# Fitting a nanobody to a DUF317 domain-containing protein

The binding site on this DUF317 domain-containing protein sets exposed aromatic rings among acidic loops and small strand residues. A binder must cover the rings while leaving nearby carboxylates and backbone groups with partners or access to water.

Target sequence: MSWASWTTSGVFAGTGGVRTEEAGILSGDLTVHTTWSDGQASVAVQYSGSSDWFTLAGSPVPCPSEEESRAFHQSVVEAVRAGAGATVPPDGTAPAAPPTPAS

Starting nanobody (VHH): DVQLVESGGGVVQPGGSLRLSCVASGYAVSDLQHGWYRQAPGKEREKVAHILFSDRILYADSAKGRFTISRDESKNTVYLQMNSLRPEDTAAYYCRAEDFEEGKIYWGQGTLVTVSS

Nothing here is measured in a laboratory: structures and outcomes alike are computed. Numbering is sequential along each chain, with no antibody scheme. Each step edits the nanobody and is compared with the current lead, the best design up to that point.

## The CDR3 tip

Step 1 is p.Ile57Thr/p.Glu102Leu. Ile57 in CDR2 has no stable target contact, while Glu102 in CDR3 lies against target Trp3. The variant outperforms the start in silico and becomes the current lead. Thr57 stays off the interface, Leu102 still meets Trp3, and binder Arg96 loses a hydrogen bond to target Thr55. Leucine plausibly suits an indole better than glutamate does, but neither edit is tested alone.

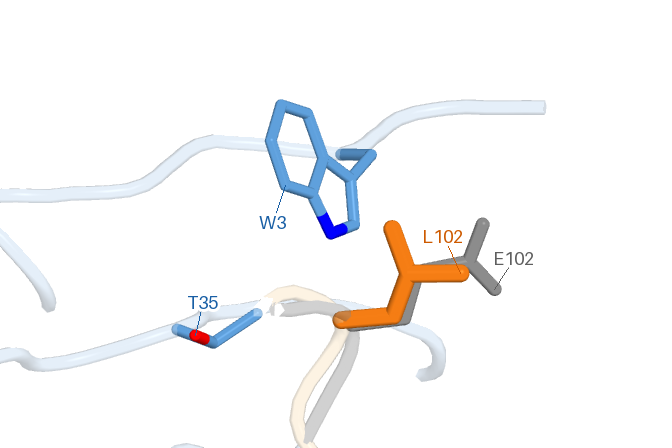
Edit p.Glu102Leu near target Trp3 and Thr35, with the old side chain gray, the new one orange and target residues blue. These views use one predicted model apiece and draw its polar contacts as dashes; some don't hold up in repeat predictions, and the text doesn't count them.

Step 2, p.Phe100Pro, replaces a CDR3 ring that rests on target Ala44, Trp53 and Phe54. Predicted affinity decreases, and the edit is dropped. Proline reaches only Trp53, probably leaving the rest of this hydrophobic patch uncovered.

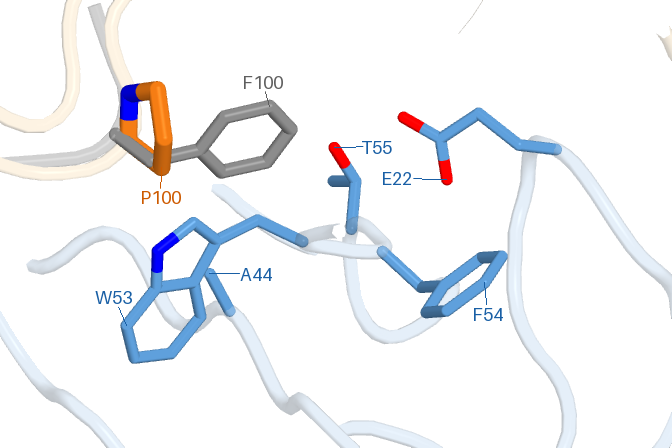
Edit p.Phe100Pro with target Glu22, Ala44, Trp53, Phe54 and Thr55.

## Around the target's Asp52 loop

Step 3 is p.Leu52Arg/p.Glu98Asp. Leu52 in CDR2 contacts target Asp52 and Phe54, while Glu98 in CDR3 hydrogen-bonds to target Thr55 and sits near the like-charged Glu22. The pair underperforms badly in silico and is discarded. No reliable complex emerges. Arginine might pair with Asp52 in principle, but may fit poorly against Phe54, and the shorter aspartate could also contribute.

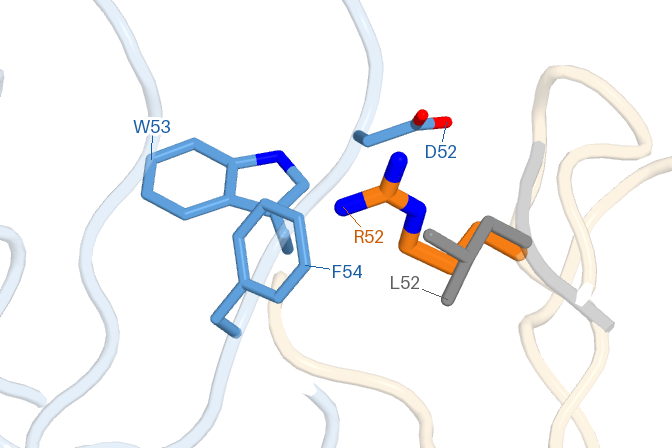
Edit p.Leu52Arg, overlaid on the earlier design's pose, with target Asp52, Trp53 and Phe54.

Step 4, p.Gln33Tyr/p.Leu52Arg, combines the same arginine with a CDR1 edit. Gln33 lies against target Trp53 and hydrogen-bonds to its backbone. Predicted affinity falls sharply, and the current lead stands. The binding mode is again uncertain. Arg52 is the shared suspect, though losing the glutamine's hydrogen bond may matter too.

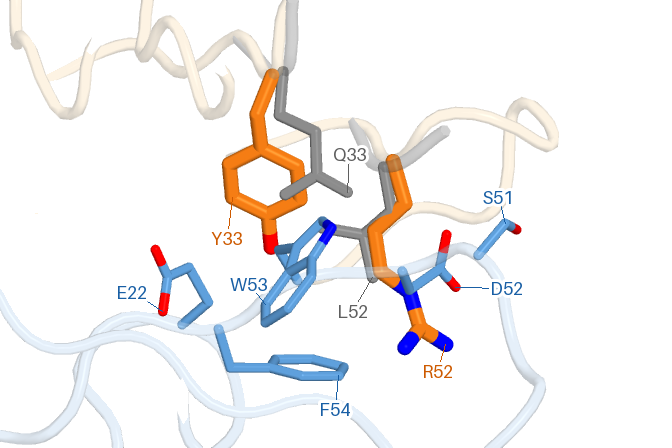
Edits p.Gln33Tyr/p.Leu52Arg, overlaid on the earlier design's pose, with target Glu22, Ser51, Asp52, Trp53 and Phe54.

In step 5, p.Phe53Glu removes a CDR2 ring that covers target Ser51 and Trp53, at a position whose backbone bonds to target Asp52. This edit alone causes a large decrease in predicted affinity and is rejected. The model cannot place the nanobody with confidence, likely because a carboxylate beside Asp52 brings repulsion in place of nonpolar contact.

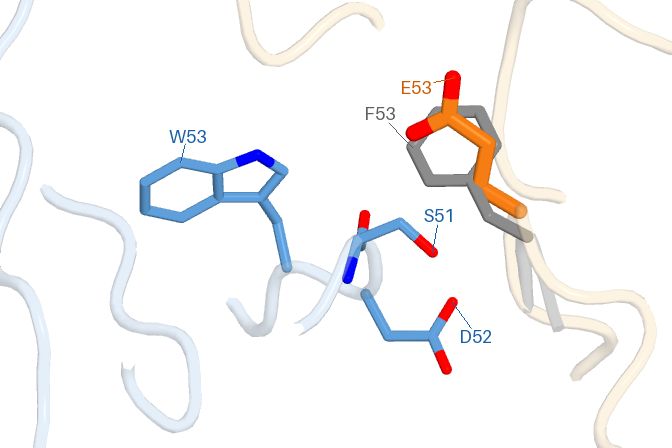
Edit p.Phe53Glu with target Ser51, Asp52 and Trp53.

## CDR3 across the strands and aromatic patch

Step 6 is p.Glu98Trp/p.Glu101Leu/p.Ile105Tyr, all in CDR3. Glu98 bonds to target Thr55 near Glu22, Glu101 grazes target Trp3, His33 and Thr35, and Ile105 has no lasting contact. The variant outperforms the current lead in silico and replaces it. Trp98 spreads over target Ala44, Trp53, Phe54 and Thr55, the Leu101 backbone bonds to Thr35, and Tyr105 hydrogen-bonds to Thr55. Binder Arg96 gains a salt bridge to target Glu21, while binder Phe100 trades target Phe54 for His33. Exchanging a repelled charge for a broad ring is an attractive explanation, although the three edits share the credit.

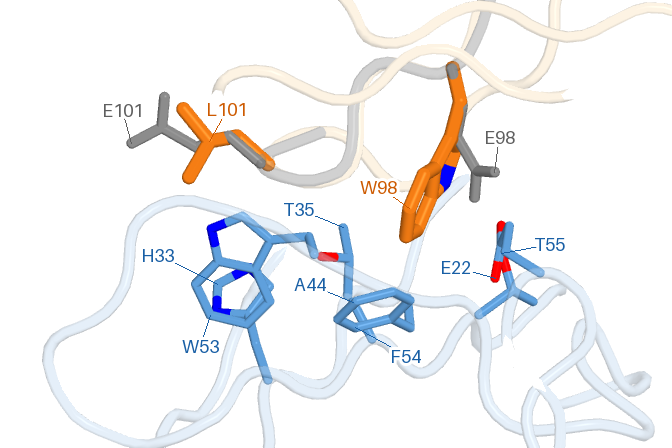
Edits p.Glu98Trp/p.Glu101Leu with target Glu22, His33, Thr35, Ala44, Trp53, Phe54 and Thr55.

Step 7 is p.Arg96Lys/p.Phe100Thr. Arg96 in CDR3 now forms salt bridges with target Glu21 and Glu22. Phe100 contacts target His33, Ala44 and Trp53, and its backbone bonds to Thr35. Predicted affinity decreases, so neither edit is kept. Lys96 only brushes Glu21, and Thr100 retains just Trp53. Lysine may lack the reach and branched head needed to engage both carboxylates, but its effect cannot be separated from threonine's.

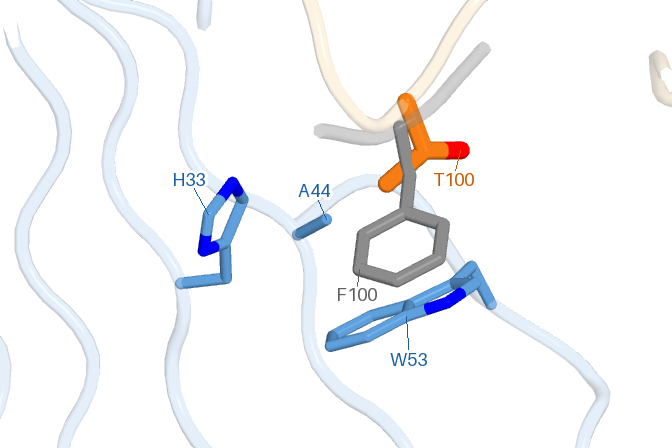
Edit p.Phe100Thr with target His33, Ala44 and Trp53.

Step 8, p.Arg96Val/p.Leu102Trp/p.Lys104Thr, alters three CDR3 contacts: Arg96 with target Glu21 and Glu22, Leu102 with target Trp3, and Lys104 in a salt bridge with target Asp38. The variant underperforms by a wide margin in silico and is set aside. It yields no dependable pose. Removing two positive charges that face acids is a likely cause, though the bulk of Trp102 may contribute.

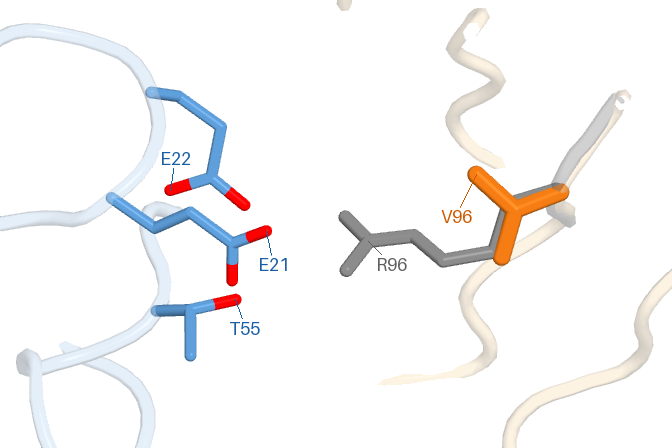
Edit p.Arg96Val, overlaid on the earlier design's pose, with target Glu21, Glu22 and Thr55.

## CDR2 and CDR3 on either side of the patch

Step 9 is p.Ser54Lys/p.Phe100Leu. Ser54 in CDR2 bonds to target Asp52 through both backbone and hydroxyl, and Phe100 still spans target His33, Ala44 and Trp53. Predicted affinity drops steeply, leaving the current lead in place. No credible arrangement is found. Despite its complementary charge, lysine probably cannot reproduce serine's short hydrogen bond, and the role of Leu100 is unresolved.

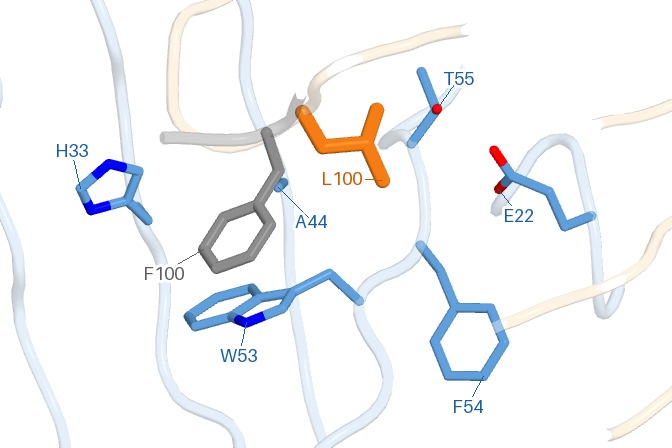
Edit p.Phe100Leu with target Glu22, His33, Ala44, Trp53, Phe54 and Thr55.

Step 10 is p.Leu58Ile/p.Leu101Glu. Leu58 in CDR2 lies on target Glu22 and Ala23, and Leu101 bonds to target Thr35 through its backbone. Predicted affinity increases, and both edits are carried forward. Ile58 and the restored Glu101 make the same contacts as their predecessors, so contacts do not explain the gain.

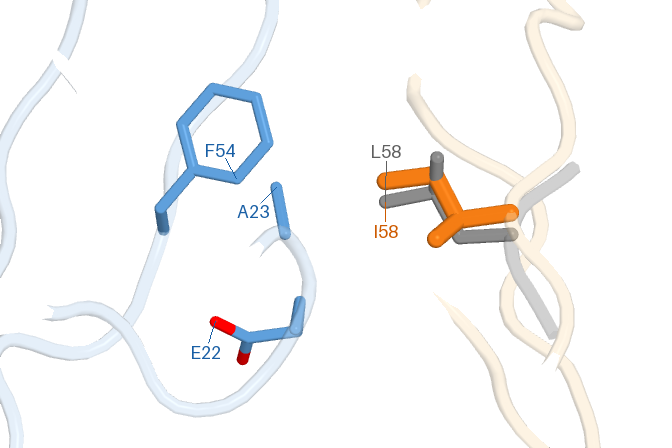
Edit p.Leu58Ile with target Glu22, Ala23 and Phe54.

Step 11, p.Gly103His, adds a side chain where CDR3 lightly touches target Thr35 and Ser42. The variant underperforms severely in silico and is not retained. His103 presses on both residues and hydrogen-bonds to Ser42, but binder Leu102 loses target Trp3. The loop may need glycine's small size or backbone freedom more than these added contacts.

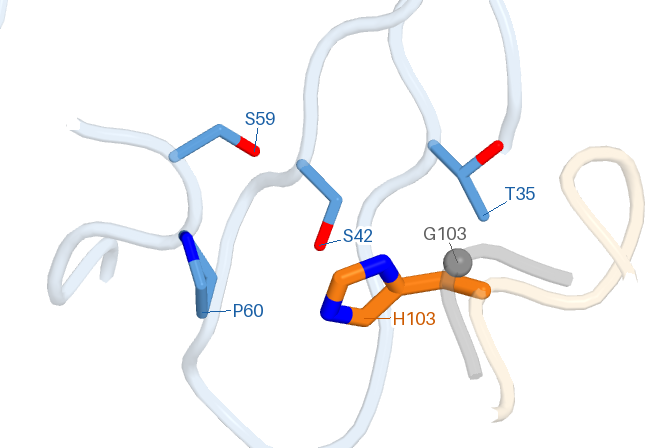
Edit p.Gly103His with target Thr35, Ser42, Ser59 and Pro60.

Step 12 applies p.Phe100Pro to the current lead, where Phe100 touches target His33, Ala44 and Trp53. This time the edit outperforms in silico and is adopted. Proline again contacts only Trp53. Unlike in step 2, however, binder Trp98 covers target Ala44 and Phe54. The phenyl ring may therefore be dispensable, allowing proline to help by stiffening the loop.

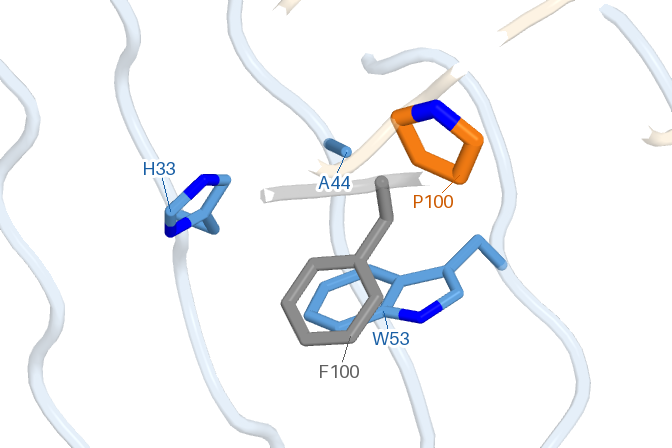
Edit p.Phe100Pro with target His33, Ala44 and Trp53.

## Contacts bordering the aromatic patch

Step 13 is p.Phe53Leu/p.Tyr105Ile. Phe53 covers target Ser51 and Trp53, and Tyr105 bonds to target Thr55. Predicted affinity is essentially unchanged, and the current lead stays. Leu53 keeps Ser51 and the backbone bond to Asp52 but loses Trp53, while Ile105 makes no persistent contact. Binder Arg96 loses both salt bridges, and binder Lys47 its bond to the target Glu22 backbone. The contacts do not explain why these losses cost so little, but leucine appears tolerable at position 53 where glutamate is not.

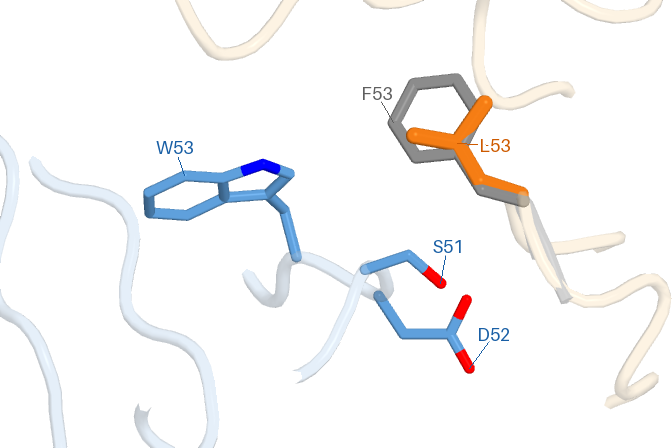
Edit p.Phe53Leu with target Ser51, Asp52 and Trp53.

Step 14, p.Leu52Arg/p.Tyr105Pro, replaces the leucine on target Asp52 and Phe54 and the tyrosine bonded to target Thr55. A large decrease in predicted affinity rules the pair out. As with both earlier Arg52 variants, the pose is unreliable. That pattern implicates arginine without isolating it, and proline could also distort the CDR3 base.

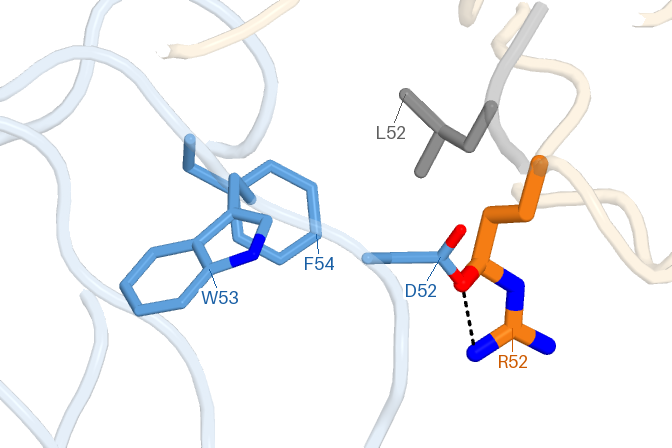
Edit p.Leu52Arg with target Asp52, Trp53 and Phe54.

In step 15, p.Glu101Tyr changes a residue whose backbone bonds to target His33 and Thr35. The variant performs on a par with the current lead in silico and is not adopted. Tyr101 keeps both bonds and adds packing and a hydrogen bond with target Trp53. This position seems to work mainly through its backbone, consistent with glutamate, leucine and tyrosine all being accommodated.

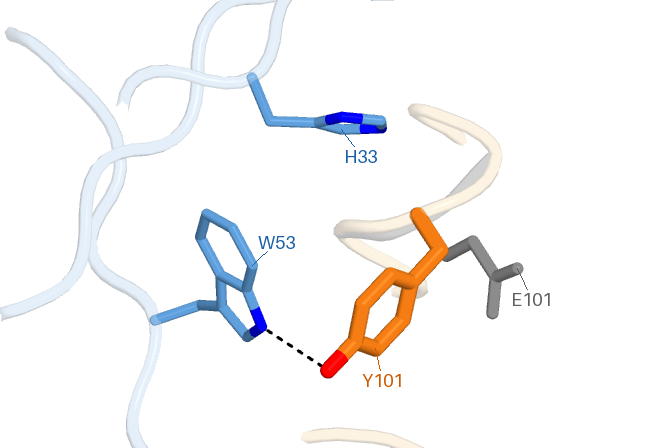
Edit p.Glu101Tyr with target His33 and Trp53.

Step 16, p.Ser54Gly, removes the hydroxyl that bonds to target Asp52 alongside the serine backbone. Predicted affinity decreases greatly, and serine is retained. Gly54 has no stable contact, binder Phe53 leaves target Trp53, and binder Glu101 loses its bond to target Thr35. A new salt bridge from binder Arg56 to Asp52 does not compensate. Serine probably anchors CDR2 in a way that neither glycine nor lysine can.

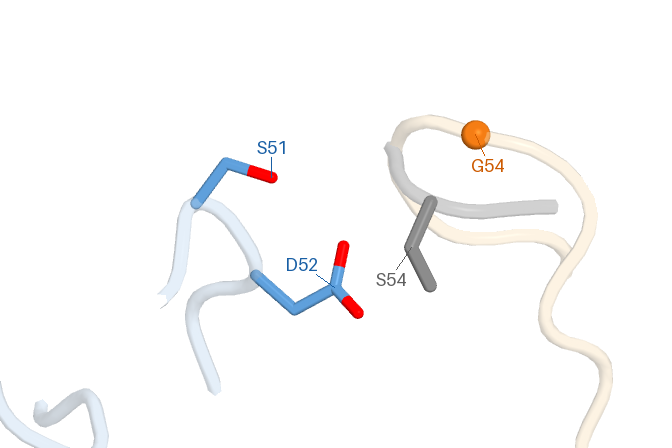
Edit p.Ser54Gly with target Ser51 and Asp52.

## What the target favors

The best design comes from step 12 and carries p.Ile57Thr/p.Leu58Ile/p.Glu98Trp/p.Phe100Pro/p.Glu102Leu/p.Ile105Tyr. It far outperforms the start in silico, with a confidently predicted interface.

Final sequence: DVQLVESGGGVVQPGGSLRLSCVASGYAVSDLQHGWYRQAPGKEREKVAHILFSDRTIYADSAKGRFTISRDESKNTVYLQMNSLRPEDTAAYYCRAWDPELGKYYWGQGTLVTVSS

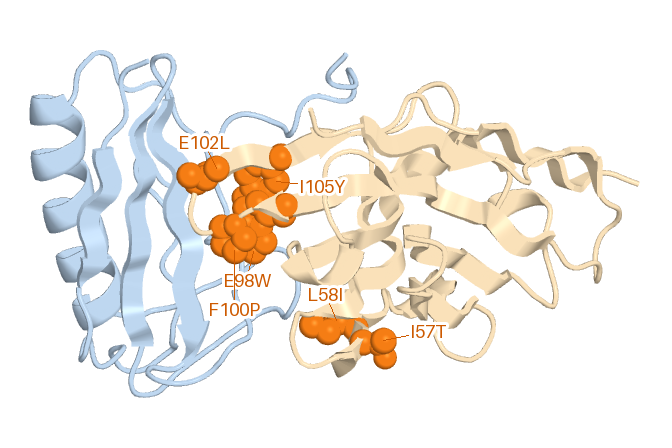
The whole final complex, with the target pale blue, the binder pale orange and side chains that differ from the start as orange spheres.

The predictions favor an aromatic ring over target Ala44, Trp53 and Phe54. Binder Trp98 supplies it, and Pro100 is favored only in a design that already has this cover. Along the target's Asp52 loop, they favor nonpolar side chains at binder positions 52 and 53 and the small hydroxyl of Ser54, with Gln33 bonding to the target Trp53 backbone.

At the edges, the modelled interface pairs binder Arg96 with target Glu21 and Glu22, and binder Lys104 with target Asp38, although step 13 suggests the Arg96 bridges are not indispensable. Framework Lys47 and CDR2 His50 and Ile58 also meet the Glu22 loop. Binder position 101 tolerates varied side chains, while position 103 favors glycine.

The predictions argue against an acid at binder position 53, bulk at 103 and loss of the hydroxyl at 54. On the weaker evidence of combined edits, they also disfavor long cations at 52 or 54, even beside a target aspartate, and removing both positive charges at 96 and 104.